# Reading a minibinder's interface with triosephosphate isomerase

The starting design is a 93-residue minibinder that lays its first and third helices against a mostly helical patch of triosephosphate isomerase from Archaeoglobus fulgidus.

Target sequence: MRKMGVVIINFKAYKEGFGKRALELAKIAENVASRCDEYVGIAVSFLDLPVIAREVSIDVYAQHVDAVGFGSHTGRINADMIAEYGAKGSLVNHSERRLKLADIEFNVSRLRELGLTSVVCTNNVPTTAAAAALNPDFVAVEPPELIGSGIPVSKAEPEVVENSVKAAKEVNKSVRVLCGAGITTHEDYVKALELGAEGVLLASGVVKAEDQKRALEELVGLL

Starting binder: MSLEDLLRRDRNNLRNLKKVVKRAAERYALRSKELLEELAKLGIDVDTEAEPEAPFIGEEEIEEDIRAFIEAIKILNERIRKLEEKIKEKKKQ

Predicted complex (target, then binder):
Amino acid sequence: MRKMGVVIINFKAYKEGFGKRALELAKIAENVASRCDEYVGIAVSFLDLPVIAREVSIDVYAQHVDAVGFGSHTGRINADMIAEYGAKGSLVNHSERRLKLADIEFNVSRLRELGLTSVVCTNNVPTTAAAAALNPDFVAVEPPELIGSGIPVSKAEPEVVENSVKAAKEVNKSVRVLCGAGITTHEDYVKALELGAEGVLLASGVVKAEDQKRALEELVGLL
Amino acid sequence: MSLEDLLRRDRNNLRNLKKVVKRAAERYALRSKELLEELAKLGIDVDTEAEPEAPFIGEEEIEEDIRAFIEAIKILNERIRKLEEKIKEKKKQ
Repeated sequence: MRKMGVVIINFKAYKEGFGKRALELAKIAENVASRCDEYVGIAVSFLDLPVIAREVSIDVYAQHVDAVGFGSHTGRINADMIAEYGAKGSLVNHSERRLKLADIEFNVSRLRELGLTSVVCTNNVPTTAAAAALNPDFVAVEPPELIGSGIPVSKAEPEVVENSVKAAKEVNKSVRVLCGAGITTHEDYVKALELGAEGVLLASGVVKAEDQKRALEELVGLL
Repeated sequence: MSLEDLLRRDRNNLRNLKKVVKRAAERYALRSKELLEELAKLGIDVDTEAEPEAPFIGEEEIEEDIRAFIEAIKILNERIRKLEEKIKEKKKQ
């Protein structure tokens, strides 16, 4: 029996995952989620988040939040704002939007106070252990040398996945570990689960696929 | 989750993180007097006479990791202190 896992699709700033196309992809993700046992969440542009959160039943995440409260913070988007617009969580410290550790802690704590899910992205085994201590819901390990490469971390650096899971659980038994970078196929996904991750964080393998629905169906094993 | 549950979890996570840091410092033969003193101030007593398992991994790499761990410990200590204050204020009401 296959282990059920977590799939979070990061739309990033791809035009294939923005505007009307983002809504179409969100509906695809909702359809696939209804036909499998996997948890499927989507991390969307802030500009699309209020619309998409109202239009789909799956969890919608922000891709980032600023570590500030309400106040004199021109241009900042905080956790309270995304909660009001129906987000269910946020990515934190993605390699394309890195934060200082104090800002990571601020966001993890504020997201928890709001009842929202935190997904803290990390680069390696030591930073995964440090992040786990802050008690996020998820830590997603994504070695920066593999991001955007097309080479899945589960094949290229399986020991990083295994050791990240072990280090995180040694520090915090409750934290759930995802792996990212280069995940595109069902084999990549299954291998990540076999290595001890509870799921994957991915982007271009679905968002930039010629056939987004088929790519996601293949990933979760629906064919 | 109650404030008391959050405090218990943070204390447990901090204890486990300190064990991980101590093990890393000993395994890779941390030699920086500055960092050893900072760890001692945080209650982490590194056995500098333990036989290292991987002494040839580059001193700069282990020092960078240890600095990140020290930062995390300091942040957790402050979070724990704030939770303790909130719990004390709650009991006064």

The binder's first helix runs past target Asn135, Ala133 and Glu170 to Asn172. Its third helix covers target Pro126, Ala130, Ala133 and Leu134, along with Leu101, Ala102 and Glu105. All structures and outcomes here are computed, and none comes from an experiment. Each step alters the reference, meaning the best design so far.

## Step 1: Position 13

How would changing binder asparagine 13 to glutamate affect the interaction? It is predicted to weaken it greatly. Asn13 rests against target Ala133 and Asn172, while the variant finds no reliable pose. A longer, charged side chain may be hard to accommodate in this uncharged spot.

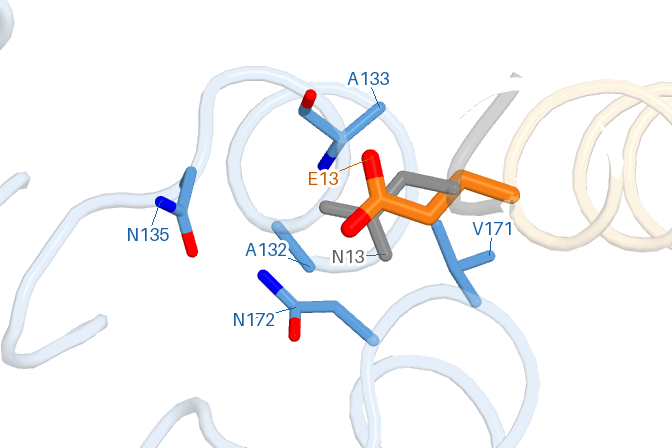
Asparagine 13 to glutamate near target Ala133 and Asn172, with the old side chain gray, the new one orange and target residues blue. In every panel, a dashed line is a polar contact in that particular model; a bond that most other predictions lack is treated as absent in the text.

## Step 2: Position 24

Does changing binder alanine 24 to lysine leave binding as it is? No, predicted binding goes up, and this variant becomes the reference. Neither side chain at this first-helix position keeps a steady hold on the target, so the contacts do not explain the gain.

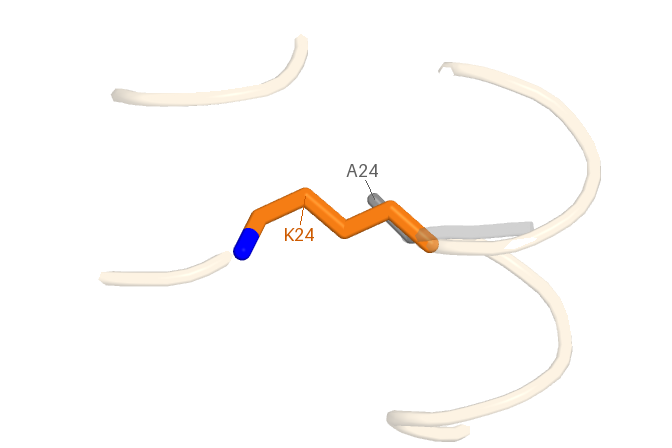
Alanine 24 to lysine, with no target residue close enough to draw.

## Step 3: Positions 10 and 79

Do aspartate 10 to threonine and arginine 79 to tyrosine together make a weaker binder? Yes, the prediction is weaker. On the third helix, Arg79 forms a salt bridge with target Glu105, hydrogen bonds to Ser109 and the Leu134 backbone, and lies against Glu105 and Leu134. Tyr79 keeps only the packing on Glu105 and adds a hydrogen bond to target Arg112.

On the first helix, Thr10 hydrogen bonds to target Asn135, which Asp10 only grazes, and binder Asn13 gains a bond to it too. Losing the arginine's network plausibly outweighs these additions, but neither change is tested alone.

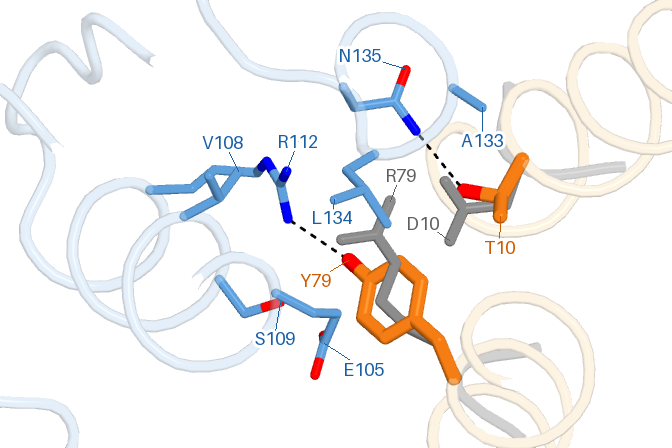
Arginine 79 to tyrosine and aspartate 10 to threonine, with target Glu105, Ser109, Arg112, Leu134 and Asn135.

## Step 4: Position 56

Is the variant with phenylalanine 56 changed to proline predicted to bind more strongly? No, it appears comparable, and the reference stays. This binder residue lies in a loop and has no lasting target contact in either form.

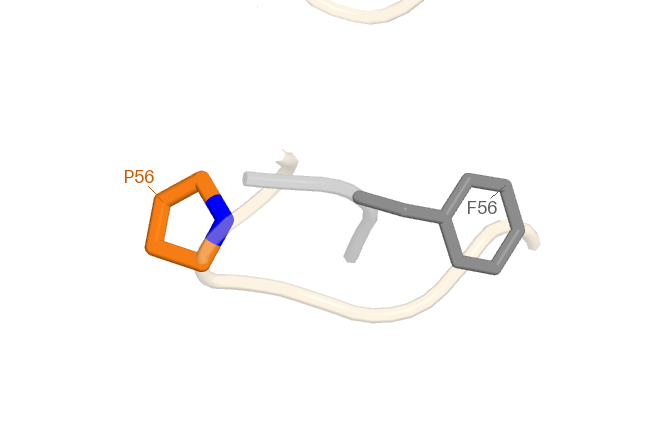
Phenylalanine 56 to proline, with the old binder laid onto the new pose and no target residue close enough to draw.

## Step 5: Position 9

Could changing binder arginine 9 to glutamate boost affinity? Yes, a gain is predicted, and this variant becomes the reference. In the preceding reference, Arg9 hydrogen bonds from the first helix to target Ser174. Glu9 bonds to Asn135 instead, while binder Asn13 loses a bond to the target's Ala133 backbone. A carboxylate is a good partner for an asparagine amide, though this exchange of bonds does not clearly account for the gain.

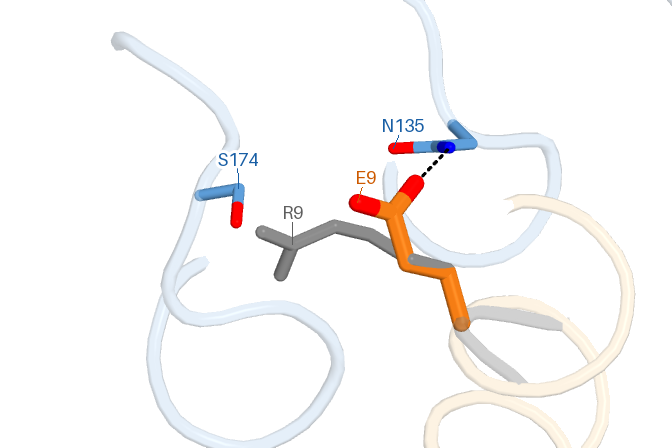
Arginine 9 to glutamate, with target Asn135 and Ser174.

## Step 6: Position 69

How does changing binder phenylalanine 69 to aspartate compare with the reference? It falls far short in predicted affinity. From the third helix, the Phe69 ring covers target Pro126, Ala129 and Ala130, whereas Asp69 merely brushes Pro126 and Ala130. Binder Asn13, Val20 and Ile75 also lose some packing. A short, charged group seems a poor cover for this nonpolar surface.

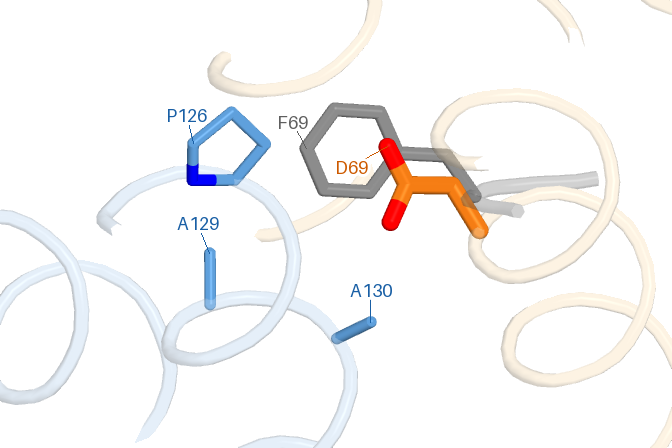
Phenylalanine 69 to aspartate, with target Pro126, Ala129 and Ala130.

## Step 7: Position 76

What would changing binder leucine 76 to arginine do to the interaction? It is predicted to weaken it severely. Leu76, on the third helix, sits against target Ala133, and with arginine no dependable pose emerges. The alanine's methyl group offers nothing to offset a charge, which probably favors leucine.

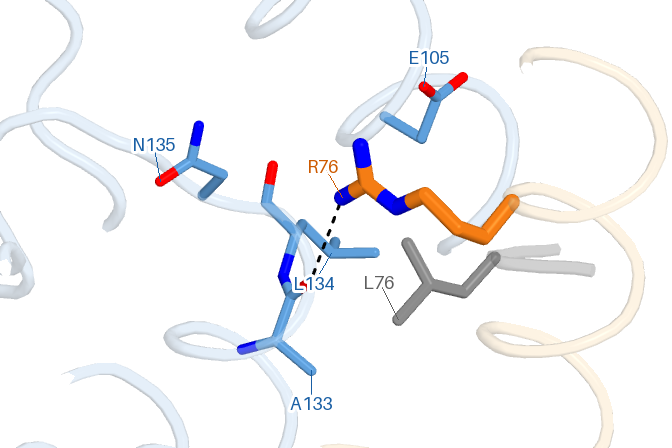
Leucine 76 to arginine, with target Glu105, Ala133, Leu134 and Asn135.

## Step 8: Positions 9 and 75

Do binder glutamate 9 to alanine and isoleucine 75 to valine leave binding unchanged? Yes, predicted binding is about level, and the reference stays. Ala9 gives up the hydrogen bond to target Asn135. On the third helix, Val75 meets target Leu101, Ala102 and Glu105 just as Ile75 does. The Asn135 bond may therefore be dispensable, although the paired changes could offset each other.

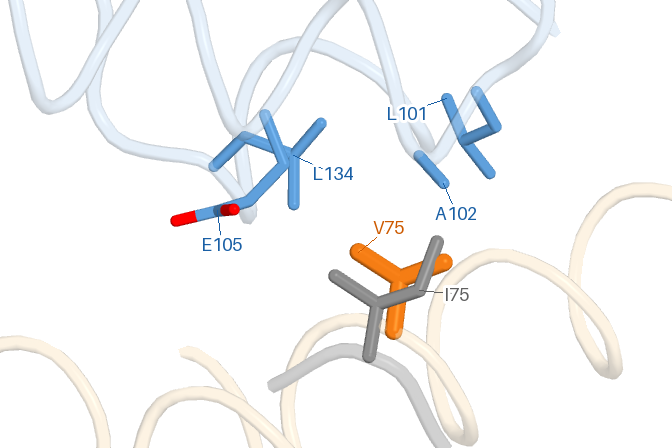
Isoleucine 75 to valine, with target Leu101, Ala102, Glu105 and Leu134.

## Step 9: Positions 71 and 75

Do glutamate 71 to glutamine and isoleucine 75 to phenylalanine make a weaker binder? Yes, far weaker in the prediction. Both third-helix residues lean on target Leu101, and the variant has no trustworthy pose. The ring may be too bulky for position 75, but its effect cannot be separated from the loss of charge at 71.

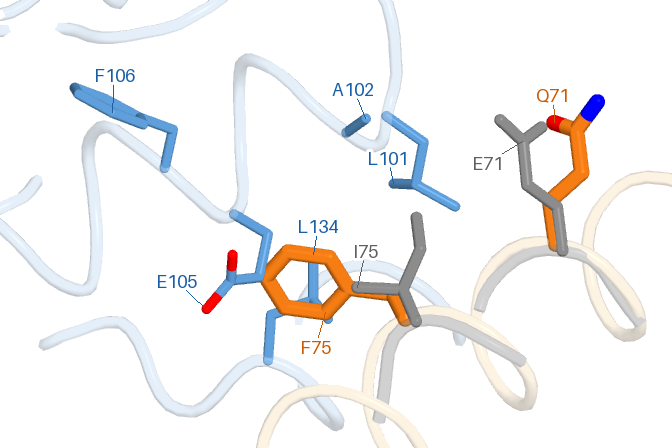
Isoleucine 75 to phenylalanine and glutamate 71 to glutamine, laid onto the earlier pose, near target Leu101, Ala102 and Glu105.

## Step 10: Position 75

Is the variant with binder isoleucine 75 changed to methionine predicted to bind more strongly? No, it appears to bind much more weakly. Met75 still reaches target Leu101, Ala102 and Glu105, so the contacts alone give no reason. Given the valine and phenylalanine variants, the site may prefer a compact side chain that branches near the backbone.

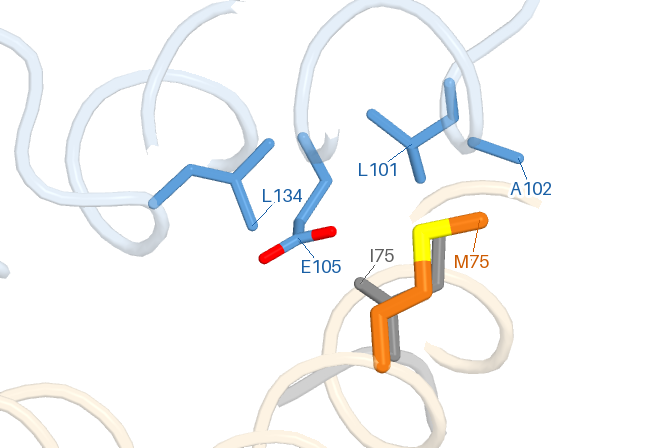
Isoleucine 75 to methionine, with target Leu101, Ala102, Glu105 and Leu134.

## Step 11: Position 71

Could changing binder glutamate 71 to alanine raise affinity? No, it is expected to reduce it. Glu71 lies against target Leu101, which Ala71 hardly reaches. The carbon stem of glutamate likely supplies useful packing despite its charged tip.

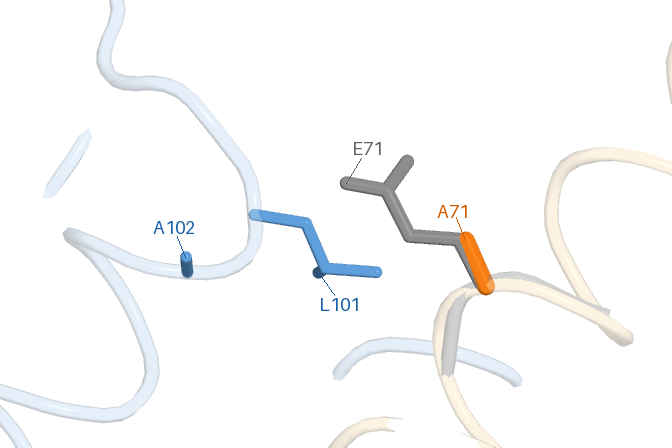
Glutamate 71 to alanine, with target Leu101 and Ala102.

## Step 12: Position 69

How does changing binder phenylalanine 69 to tyrosine compare with the reference? It matches closely in predicted affinity, and the reference stays. Tyr69 covers the same target Pro126, Ala129 and Ala130. The ring seems to be what matters, with the hydroxyl adding no evident benefit.

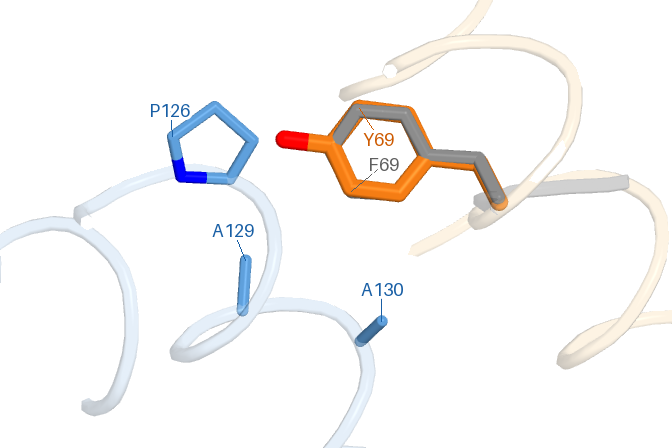
Phenylalanine 69 to tyrosine, with target Pro126, Ala129 and Ala130.

## Step 13: Position 10

How would changing binder aspartate 10 to glutamate alter the interaction? It is predicted to weaken it sharply. Asp10 skims target Asn135, and Glu10 skims both Asn135 and Ala133. Binder Glu9 gains a hydrogen bond to target Ser174, but binder Leu6 loses its packing on Arg112, and Asn13 its packing on Ala133. With the charge unchanged, the extra length may be unsettling the first helix.

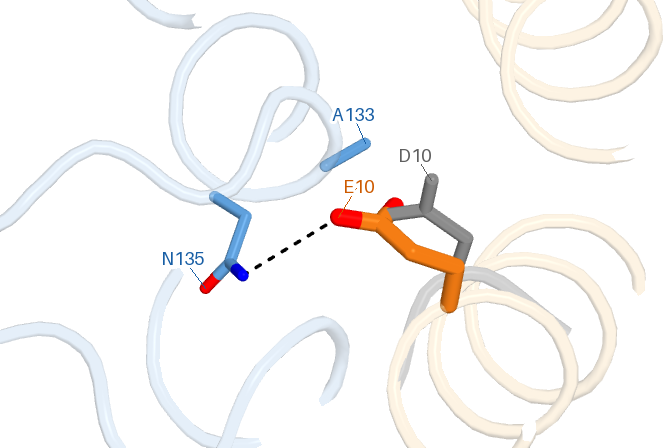
Aspartate 10 to glutamate, with target Ala133 and Asn135.

## Step 14: Positions 68 and 69

Do binder alanine 68 to leucine and phenylalanine 69 to tryptophan leave binding where it is? No, predicted binding rises, and this variant becomes the reference. Ala68 has only a glancing contact with target Leu101, while Leu68 settles against Thr127 and Ala130. Trp69 keeps the packing on target Pro126, Ala129 and Ala130, and adds a hydrogen bond to the Pro126 backbone, something its ring NH makes possible.

Binder Leu17 loses contact with target Ala133. Fuller coverage by the third helix probably outweighs that loss, though the credit belongs to the pair.

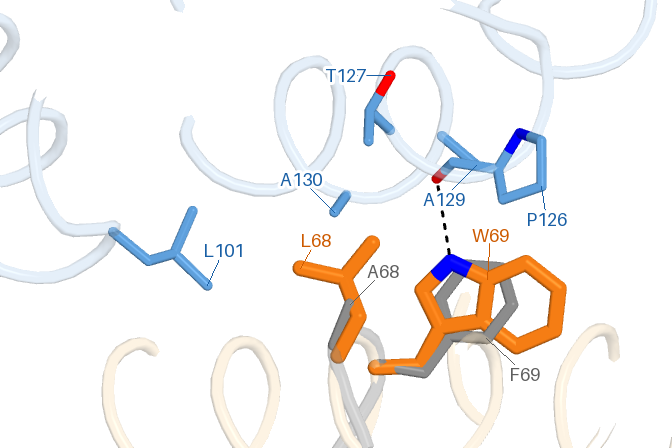
Alanine 68 to leucine and phenylalanine 69 to tryptophan, with target Leu101, Pro126, Thr127, Ala129 and Ala130.

## Step 15: Position 16

Does changing asparagine 16 to phenylalanine make a weaker binder? Yes, it is modelled as weaker. On the first helix, Asn16 hydrogen bonds to the backbone of target Glu170 and Val171 and rests on Val171. Phe16 keeps only the packing. A nonpolar ring may sit poorly beside these polar backbone groups.

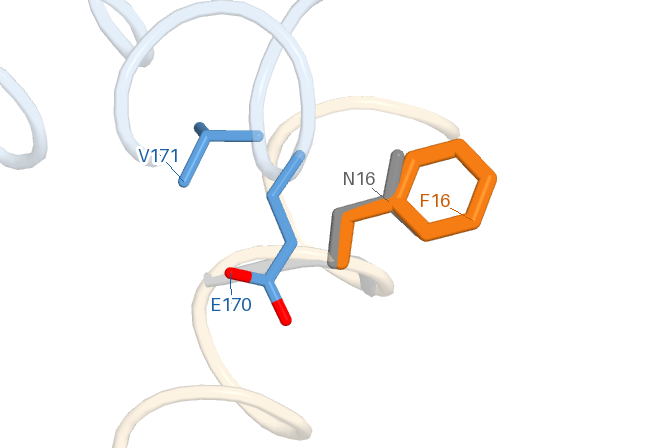
Asparagine 16 to phenylalanine, with target Glu170 and Val171.

## Step 16: Position 16

Is the variant with binder asparagine 16 changed to lysine predicted to bind more strongly? No, it appears comparable, and the reference stays. Lys16 also gives up the backbone bonds, but it lies along both target Glu170 and Val171, and binder Leu17 regains Ala133. Those bonds thus seem replaceable, perhaps by added packing and a positive charge near the glutamate.

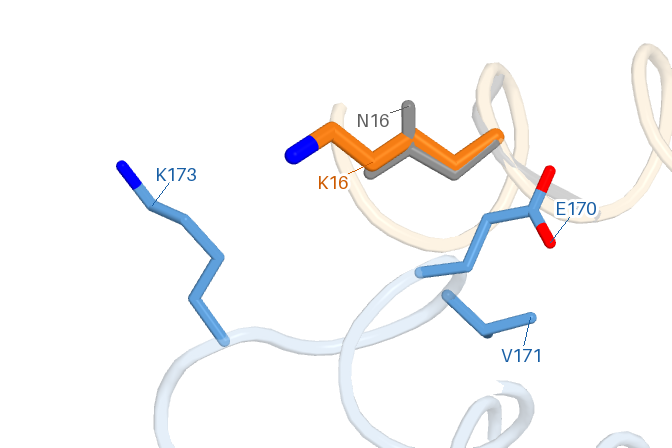
Asparagine 16 to lysine, with target Glu170, Val171 and Lys173.

## What this target asks of a binder

The best design comes from step 14 and carries alanine 24 to lysine, arginine 9 to glutamate, alanine 68 to leucine and phenylalanine 69 to tryptophan. It is predicted to bind far better than the start, with a confidently modelled interface.

Final binder: MSLEDLLREDRNNLRNLKKVVKRKAERYALRSKELLEELAKLGIDVDTEAEPEAPFIGEEEIEEDIRLWIEAIKILNERIRKLEEKIKEKKKQ

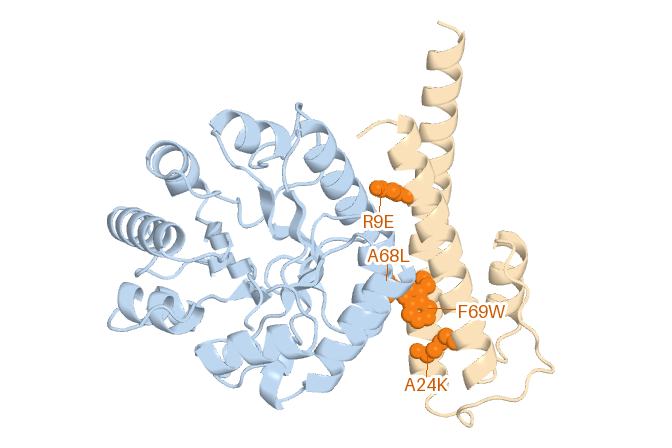
The final complex, with the target pale blue, the binder pale orange and side chains that differ from the start as orange spheres.

On the binder's third helix, the predictions favor an aromatic ring at 69 over target Pro126, Ala129 and Ala130, ideally tryptophan paired with Leu68. They favor isoleucine, or possibly valine, at 75, leucine at 76 against target Ala133, and Glu71 reaching target Leu101. Arg79 appears worth keeping for its network around target Glu105, though it is never changed alone.

On the first helix, they favor Asp10, Asn13, and asparagine or lysine at 16. Glu9 and Lys24 help for less evident reasons. Val20 and Arg23 meet target Glu170 but remain untested.

The predictions argue against aspartate at 69, arginine at 76, glutamate at 10 or 13, methionine at 75, alanine at 71 and phenylalanine at 16. Overall, they favor snug nonpolar cover for the target's alanine-rich surface, with charged groups placed where they can reach polar partners or solvent.